Target, an anti-sigma factor antagonist from Alteromonadaceae: MKISTQALPQNELLISIEGEFDALGCQSTKNEWDAISTQDNQLDIVLDLSATTFLDSSGVGAIVFLFKRIRAKRGSMKICGANGQPLELLDLLRVHRAIPITSSLHH

Starting design, a 64-residue minibinder: MDEEKKKKIKRFKEEFKMFFGWFGIDSKRPIKLIDKKLEKPDEDDIEEVFISLLAKFVEKVLNQ

Modelled complex:
Amino acid sequence: MKISTQALPQNELLISIEGEFDALGCQSTKNEWDAISTQDNQLDIVLDLSATTFLDSSGVGAIVFLFKRIRAKRGSMKICGANGQPLELLDLLRVHRAIPITSSLHH
Amino acid sequence: MDEEKKKKIKRFKEEFKMFFGWFGIDSKRPIKLIDKKLEKPDEDDIEEVFISLLAKFVEKVLNQ
Repeated sequence: MKISTQALPQNELLISIEGEFDALGCQSTKNEWDAISTQDNQLDIVLDLSATTFLDSSGVGAIVFLFKRIRAKRGSMKICGANGQPLELLDLLRVHRAIPITSSLHH
Repeated sequence: MDEEKKKKIKRFKEEFKMFFGWFGIDSKRPIKLIDKKLEKPDEDDIEEVFISLLAKFVEKVLNQ
């Protein structure tokens, strides 16, 4: 699991997850995820799951954890690019009712 | 109960533990709910039970 961050226009932060967003991936990237979840520089988050190949409940926990921290700071969060098994799980768990999920970065 | 079913249940309990670990919540009560739902001898779709319970906890955490 690899986390990448990129500043976008309009003070957005793009967070890209490559590989398996699961218990092992979350454990190996915990410090990076904690740093992202506590920063105050960009509060409009785009979580890009286009390169995410697998999602489990630990990964869902990480997503919801980030969302709650951003919401507490009056920021916003959306998910883009989710496909395959990760999208199916997010739909089954009704994450879209709280966190917007789009097929691409700009829609 | 066969060994494949036991392995799936163990995996699901660990996943619940990891999920609640994000929020600092004790996973003992959610794990007891899994055990109760899966004690029935005719429970055929362990994954459906797990997803249904996980969806309820995701909703609860999002509403907090």

The site centred on the target helix running from S57 to R71, where the small residues G61 and A62 lay beside C26, W33 and F65. Target L92 and L93 offered a further hydrophobic surface, and acidic D56 and basic K68 lay toward opposite ends of the central helix. All structures here were computed, and each verdict on binding came from a predicted score for the interface, with nothing measured.

The binder met this site with E15, M18, F19, W22 and F23 from helix 1, and with I51, L54, A55, V61 and L62 from helix 3. Each candidate was made from, and compared with, the best design so far, initially the starting design.

The first candidate combined E15→T and W22→M in helix 1 and was expected to be a much weaker binder. W22 had lain against target C26, W33, G61, A62 and F65 and hydrogen-bonded to the S58 backbone, while E15 had hydrogen-bonded to target S57. The new complex could not be modelled reliably. Methionine lacks both the broad ring and the NH donor of tryptophan, a plausible cost, though T15 may have contributed.

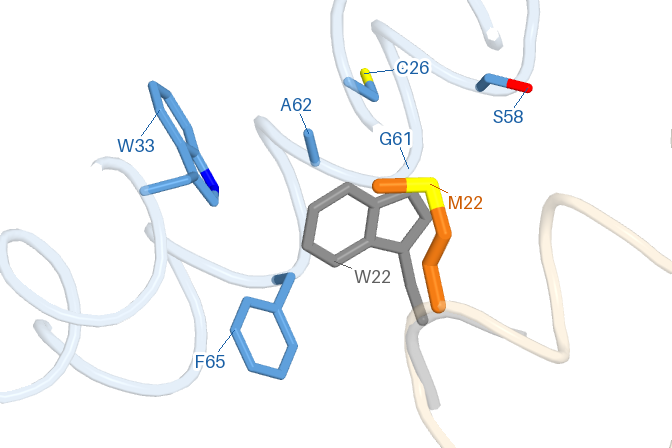
W22→M among target C26, W33, G61, A62 and F65, with the old side chain gray, the new one orange and target residues blue. Only one of the repeated predictions is pictured each time, with dashes for its possible hydrogen bonds; the discussion ignores those that don't recur across predictions.

With V61→L and Q64→M near the binder's C terminus, predicted binding was about unchanged. L61 kept the backbone hydrogen bond to target K68 but lost the packing against it. M64 reached target R97 and A98, and binder F19 gained target V60, while binder M18 lost target S58. These gains and losses may have cancelled, and neither replacement was kept.

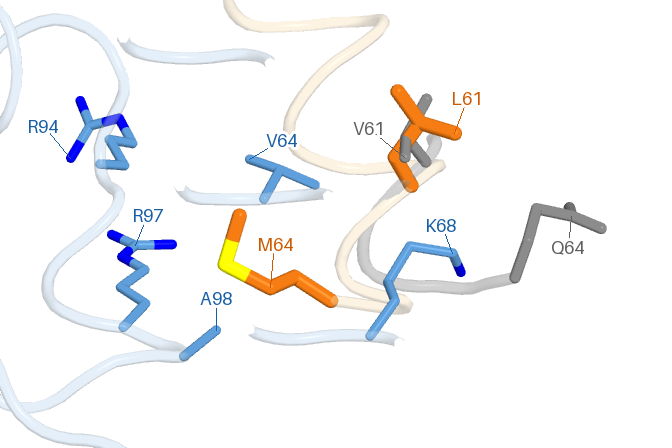
V61→L and Q64→M with target V64, K68, R97 and A98.

Next came W22→F with F23→Y, and the modelled interaction got far weaker. No dependable placement emerged for the binder. Phenylalanine at 22 is still aromatic but cannot donate the hydrogen bond to target S58. Tyrosine adds a hydroxyl to a ring that had rested against target G61, V64, F65 and K68, so either change could have disturbed the fit.

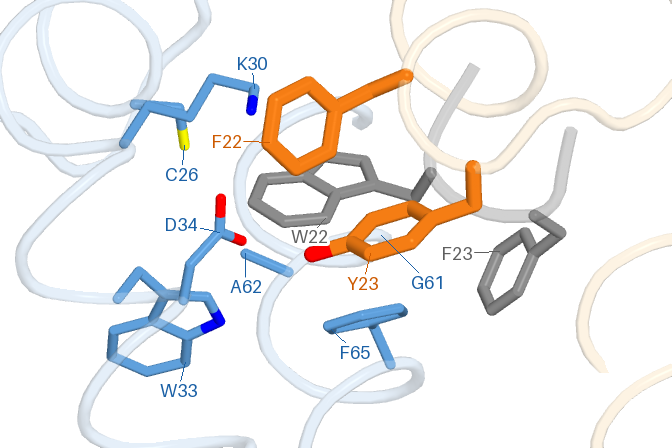
W22→F and F23→Y, laid onto the earlier design's pose, with target C26, W33, G61, A62 and F65.

In helix 3, L54→F together with V58→A gave a much poorer predicted binder. L54 had spanned target S57 and L93, whereas V58 had only grazed target V60, L93 and V95. The model could not settle on a binding position. A rigid ring may have fitted poorly in the leucine's place, although the effect of shortening V58 could not be separated.

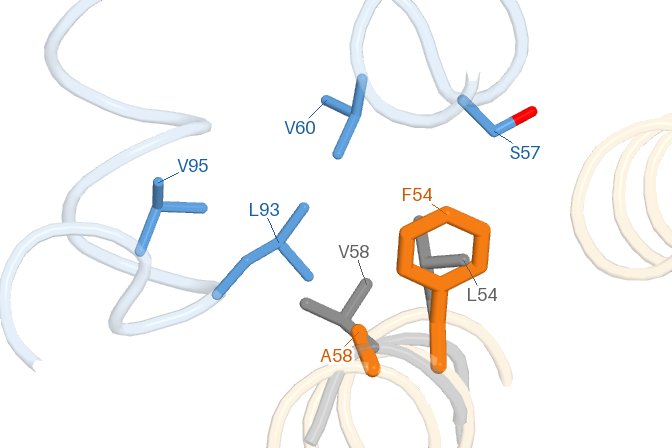
L54→F and V58→A beside target S57, V60, L93 and V95.

The pair W22→H and L62→Q was predicted to diminish binding sharply. L62 had sat among target V64, F67 and A98, with its backbone hydrogen-bonded to R71. The candidate's own contacts were uncertain, but both replacements put more polar groups where hydrophobic surface had been covered, which probably suited the site poorly.

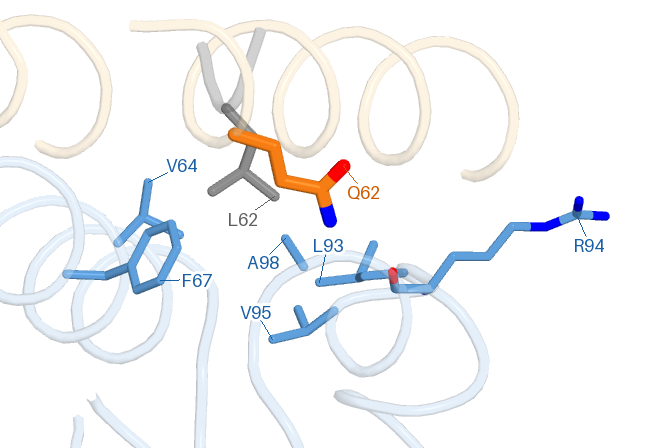
L62→Q, laid onto the earlier design's pose, with target V64, F67, V95 and A98.

A candidate carrying L54→I and L62→S was far inferior by the score. It yielded no trustworthy complex. Serine is probably too short and polar to cover target V64, F67 and A98 as leucine had. Isoleucine branches nearer the backbone than leucine, which may also have altered the fit at target S57 and L93.

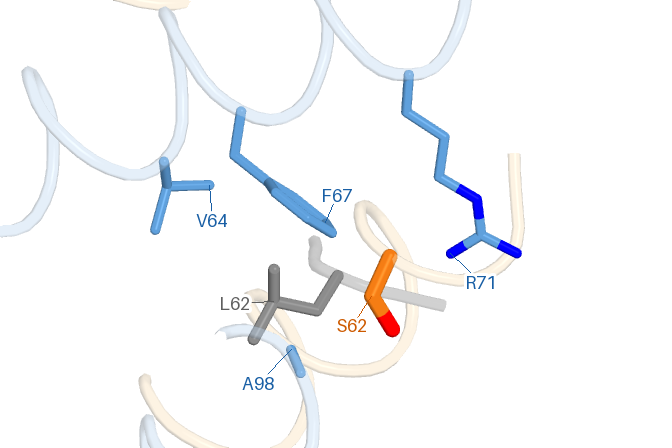
L62→S facing target V64, F67, R71 and A98.

After F19→N and I51→V, the design was expected to be a far weaker binder. F19 had covered target S57 and G61, and I51 had leaned on target L92. The resulting arrangement was too uncertain to read. Hydrophobic bulk was removed from both contacting helices at once, and either loss could have mattered.

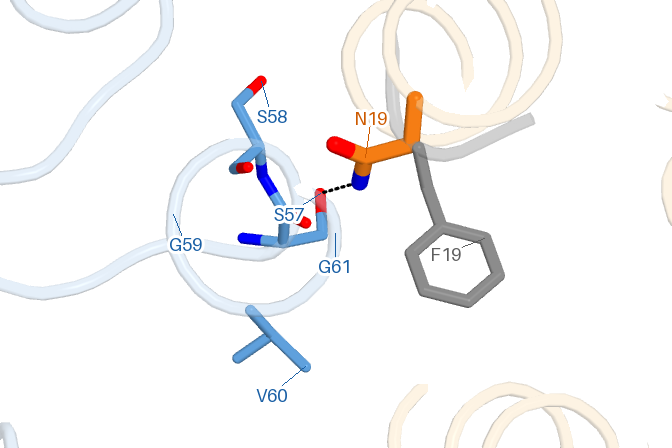
F19→N over target S57, S58, V60 and G61.

Combining F23→Q with L54→V made a poorer predicted binder. Q23 hydrogen-bonded to the backbone of target G61 and still touched V64, but gave up the ring's contacts with F65 and K68. V54 still reached target S57 and L93, while binder V61 lost its backbone hydrogen bond to target K68. Thinner packing at either replaced position could have been responsible.

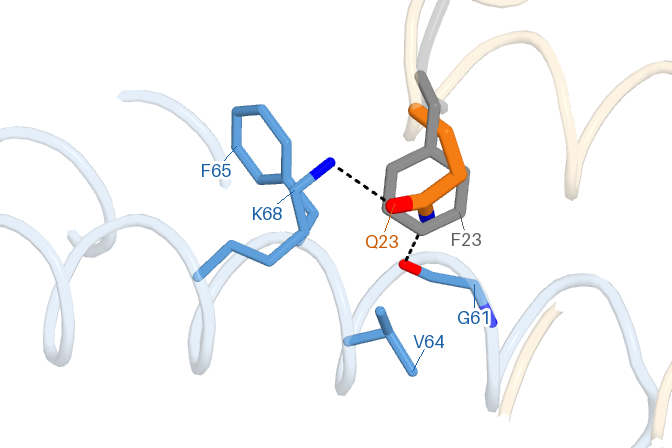
F23→Q with target G61, V64, F65 and K68.

When E15→K was paired with L54→A, the modelled interaction became much weaker. Lysine should in principle suit the neighbouring target D56 better than glutamate, but the binder could not be placed with confidence. Alanine removed most of the side chain that had bridged target S57 and L93, making it the likelier cause on chemical grounds.

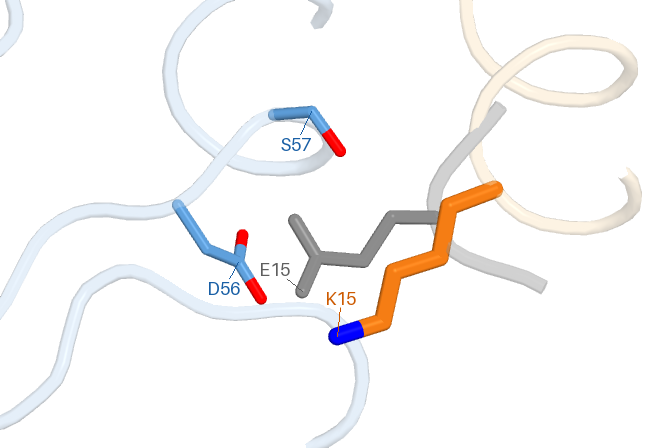
E15→K next to target D56 and S57.

The neighbouring replacements W22→F and F23→P left the candidate far inferior by the score. F22 still lay against target G61, A62 and F65, but it no longer reached C26 or W33 and made no hydrogen bond to S58. P23 touched only target F65, and the backbone hydrogen bond to target K68 passed from binder V61 to binder G24. A less well filled pocket and proline's tendency to distort a helix could both have contributed.

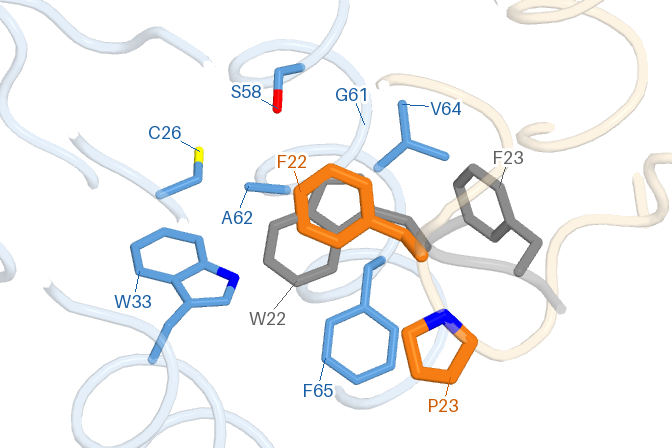
W22→F and F23→P with target C26, W33, G61, A62 and F65.

E15→K was then tried with V61→I, and the candidate was roughly level by the score. K15 retained only the backbone hydrogen bond to target S57 and formed no salt bridge with D56. I61 touched target K68, which now hydrogen-bonded to binder Q64 instead. Neither replacement was carried forward, but the tolerance of lysine here pointed to L54→A as the main problem in its earlier pairing with E15→K.

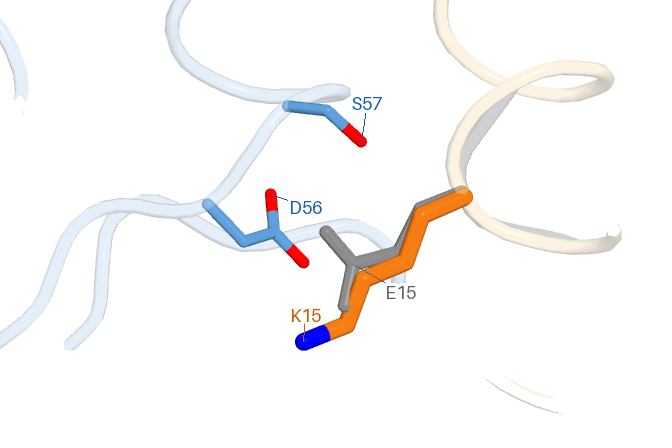
E15→K alongside target D56 and S57.

The adjacent replacements L54→I and A55→Y were predicted to diminish binding. I54 still met target S57 and L93, and Y55 extended the alanine's contact with L93 to R94. The backbone hydrogen bond from binder V61 moved from target K68 to R71. These contacts did not clearly explain the decline.

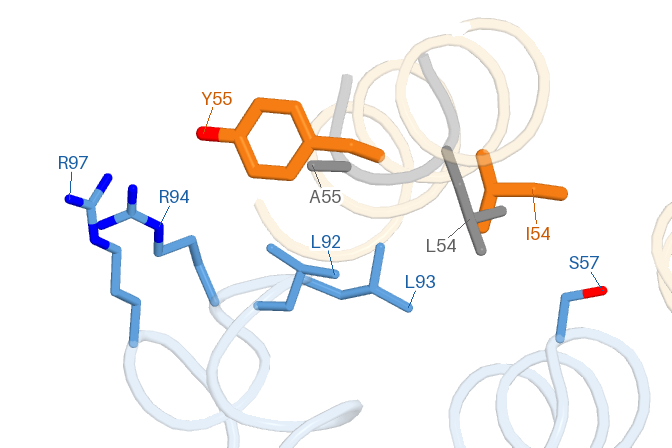
L54→I and A55→Y beside target S57, L92, L93 and R94.

With E15→A in helix 1 and A55→R in helix 3, the candidate was expected to be a much stronger binder. A15 rested against target D56, where glutamate had brought a like charge close, and kept the backbone hydrogen bond to S57. R55 lay along target L93 and R94 and hydrogen-bonded to the L92 backbone, despite the nearby positive charge of R94. Binder F16 also gained a backbone hydrogen bond to target S57 and binder I51 reached target L89, while binder V61 lost its packing against target K68.

Relief of repulsion at 15 and the new hydrogen bond at 55 may both have helped. Removing the acid was probably not the whole explanation, since the candidate with E15→K and V61→I had shown no gain. A15 and R55 were both carried forward in the new best design so far.

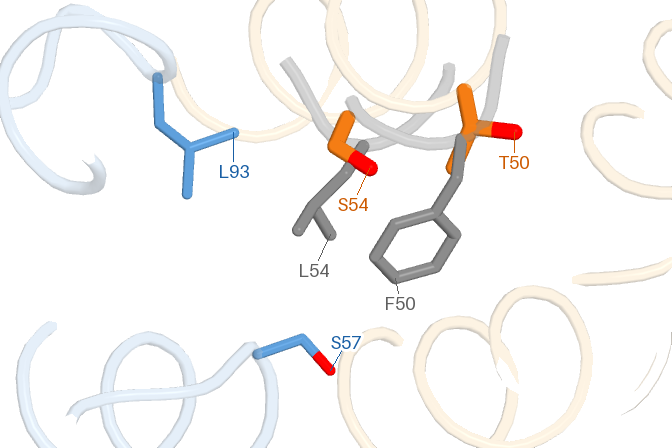
L54→S and F50→T with target S57 and L93.

The reply restarts here, complete and in the correct order.

Target, an anti-sigma factor antagonist from Alteromonadaceae, and the starting design were as given above; the candidate with F50→T and L54→S was made from the starting design just before E15→A and A55→R, and was a far poorer predicted binder. F50 had only brushed target S57, whereas L54 had lain against both S57 and L93. No reliable complex emerged, and the small polar serine seemed the likelier cause. The candidate with E15→A and A55→R followed it and became the parent of the next.

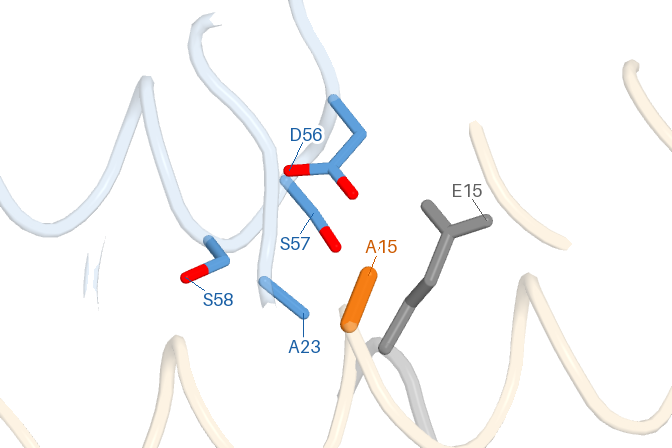
E15→A with target A23, D56, S57 and S58.

On that background, L54→V with R55→K made the modelled interaction far weaker. V54 still touched target S57 and L93. K55 stayed against target L93 and R94 but lost the hydrogen bond to the L92 backbone, leaving the like charge with less to offset it. The recently gained contacts of binder F16 and I51 also disappeared. Both the lost hydrogen bond and the shorter side chain at 54 were plausible causes.

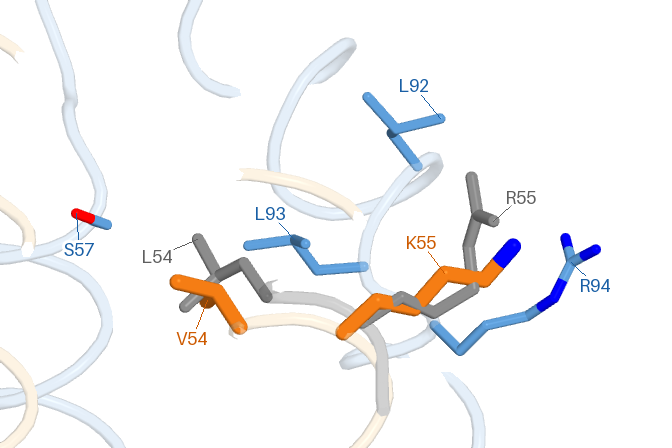
L54→V and R55→K beside target S57, L92, L93 and R94.

L54→A together with Q64→E was predicted to diminish binding greatly. A54 kept its contact with target L93 but no longer reached S57, and binder I51 exchanged target L89 for L93. At the binder's C terminus, Q64 had made a backbone hydrogen bond to target R71, whereas E64 only skirted K68 and R71. The acid thus formed no salt bridge that might have made up for the thinner packing at 54.

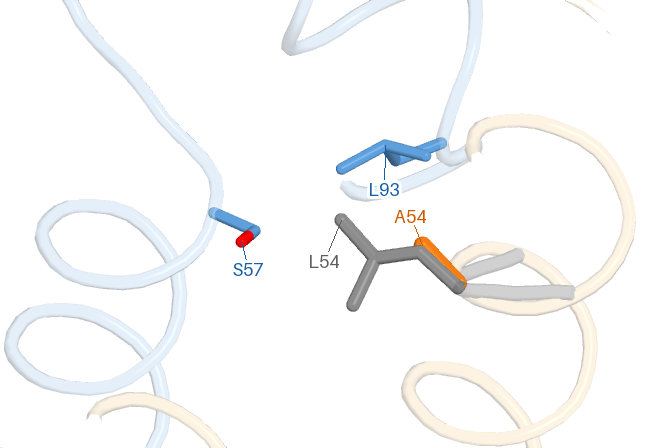
L54→A with target S57 and L93.

Pairing F23→Q with V61→E gave a better predicted binder. F23 had lain against target G61, V64 and F65. Q23 kept the V64 contact and hydrogen-bonded to both the G61 backbone and K68. E61 formed a salt bridge with that same lysine, where valine had offered only a backbone hydrogen bond. Binder F19 gained target V60 and binder L62 gained target I99, although the backbone hydrogen bonds from binder A15 and F16 to target S57 were lost. F23→Q had fared worse alongside L54→V, so its value may depend on an intact L54 or on sharing K68 with E61. Both replacements were kept.

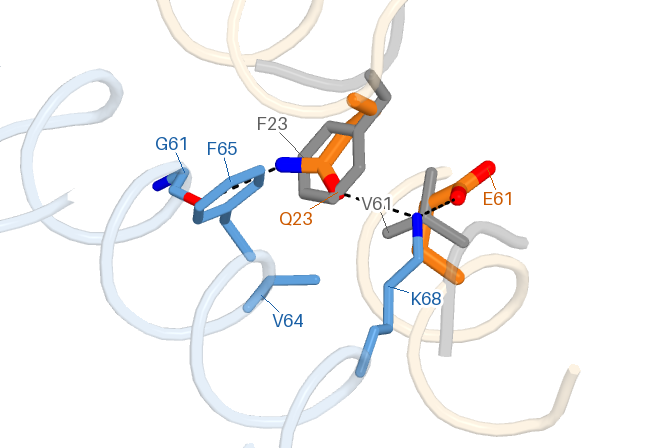
F23→Q and V61→E with target G61, V64, F65 and K68.

That candidate was the best overall. It carried E15→A, F23→Q, A55→R and V61→E, had a confidently modelled interface and was far superior to the starting design by the score.

Final design: MDEEKKKKIKRFKEAFKMFFGWQGIDSKRPIKLIDKKLEKPDEDDIEEVFISLLRKFVEKELNQ

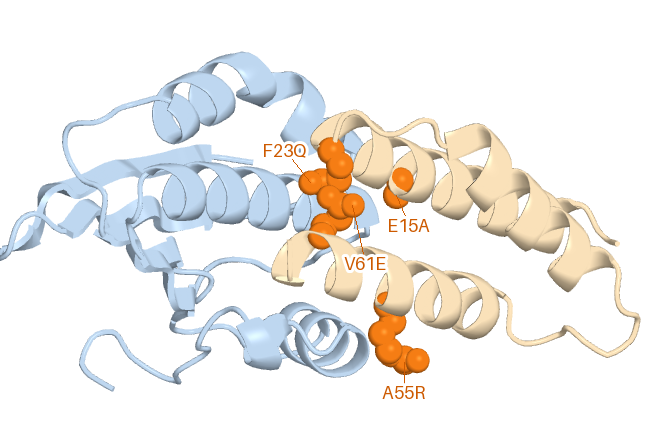
The whole final complex, with the target pale blue, the binder pale orange and the side chains that differ from the start as orange spheres.

The predictions favoured a binder with a hydrophobic centre and polar contacts at its edges. Tryptophan at binder position 22 filled the pocket formed by target C26, W33, G61, A62 and F65 while hydrogen-bonding to the S58 backbone, and leucine at 54 spanned target S57 and L93. Every candidate that replaced either was a poorer predicted binder, though each also carried a second replacement. Binder F19 over target S57, V60 and G61, I51 on target L89 and L92, and L62 among target V64, F67 and A98 completed that centre, on thinner evidence.

Around it, the predictions favoured a small neutral residue at 15 beside target D56 together with an arginine at 55 reaching the target L92 backbone, and a glutamine at 23 together with a glutamate at 61, both engaging target K68. These gains were seen only as pairs. The predictions argued against smaller side chains at 22, against shorter, β-branched or aromatic ones at 54, and against polar residues at 19 or 62.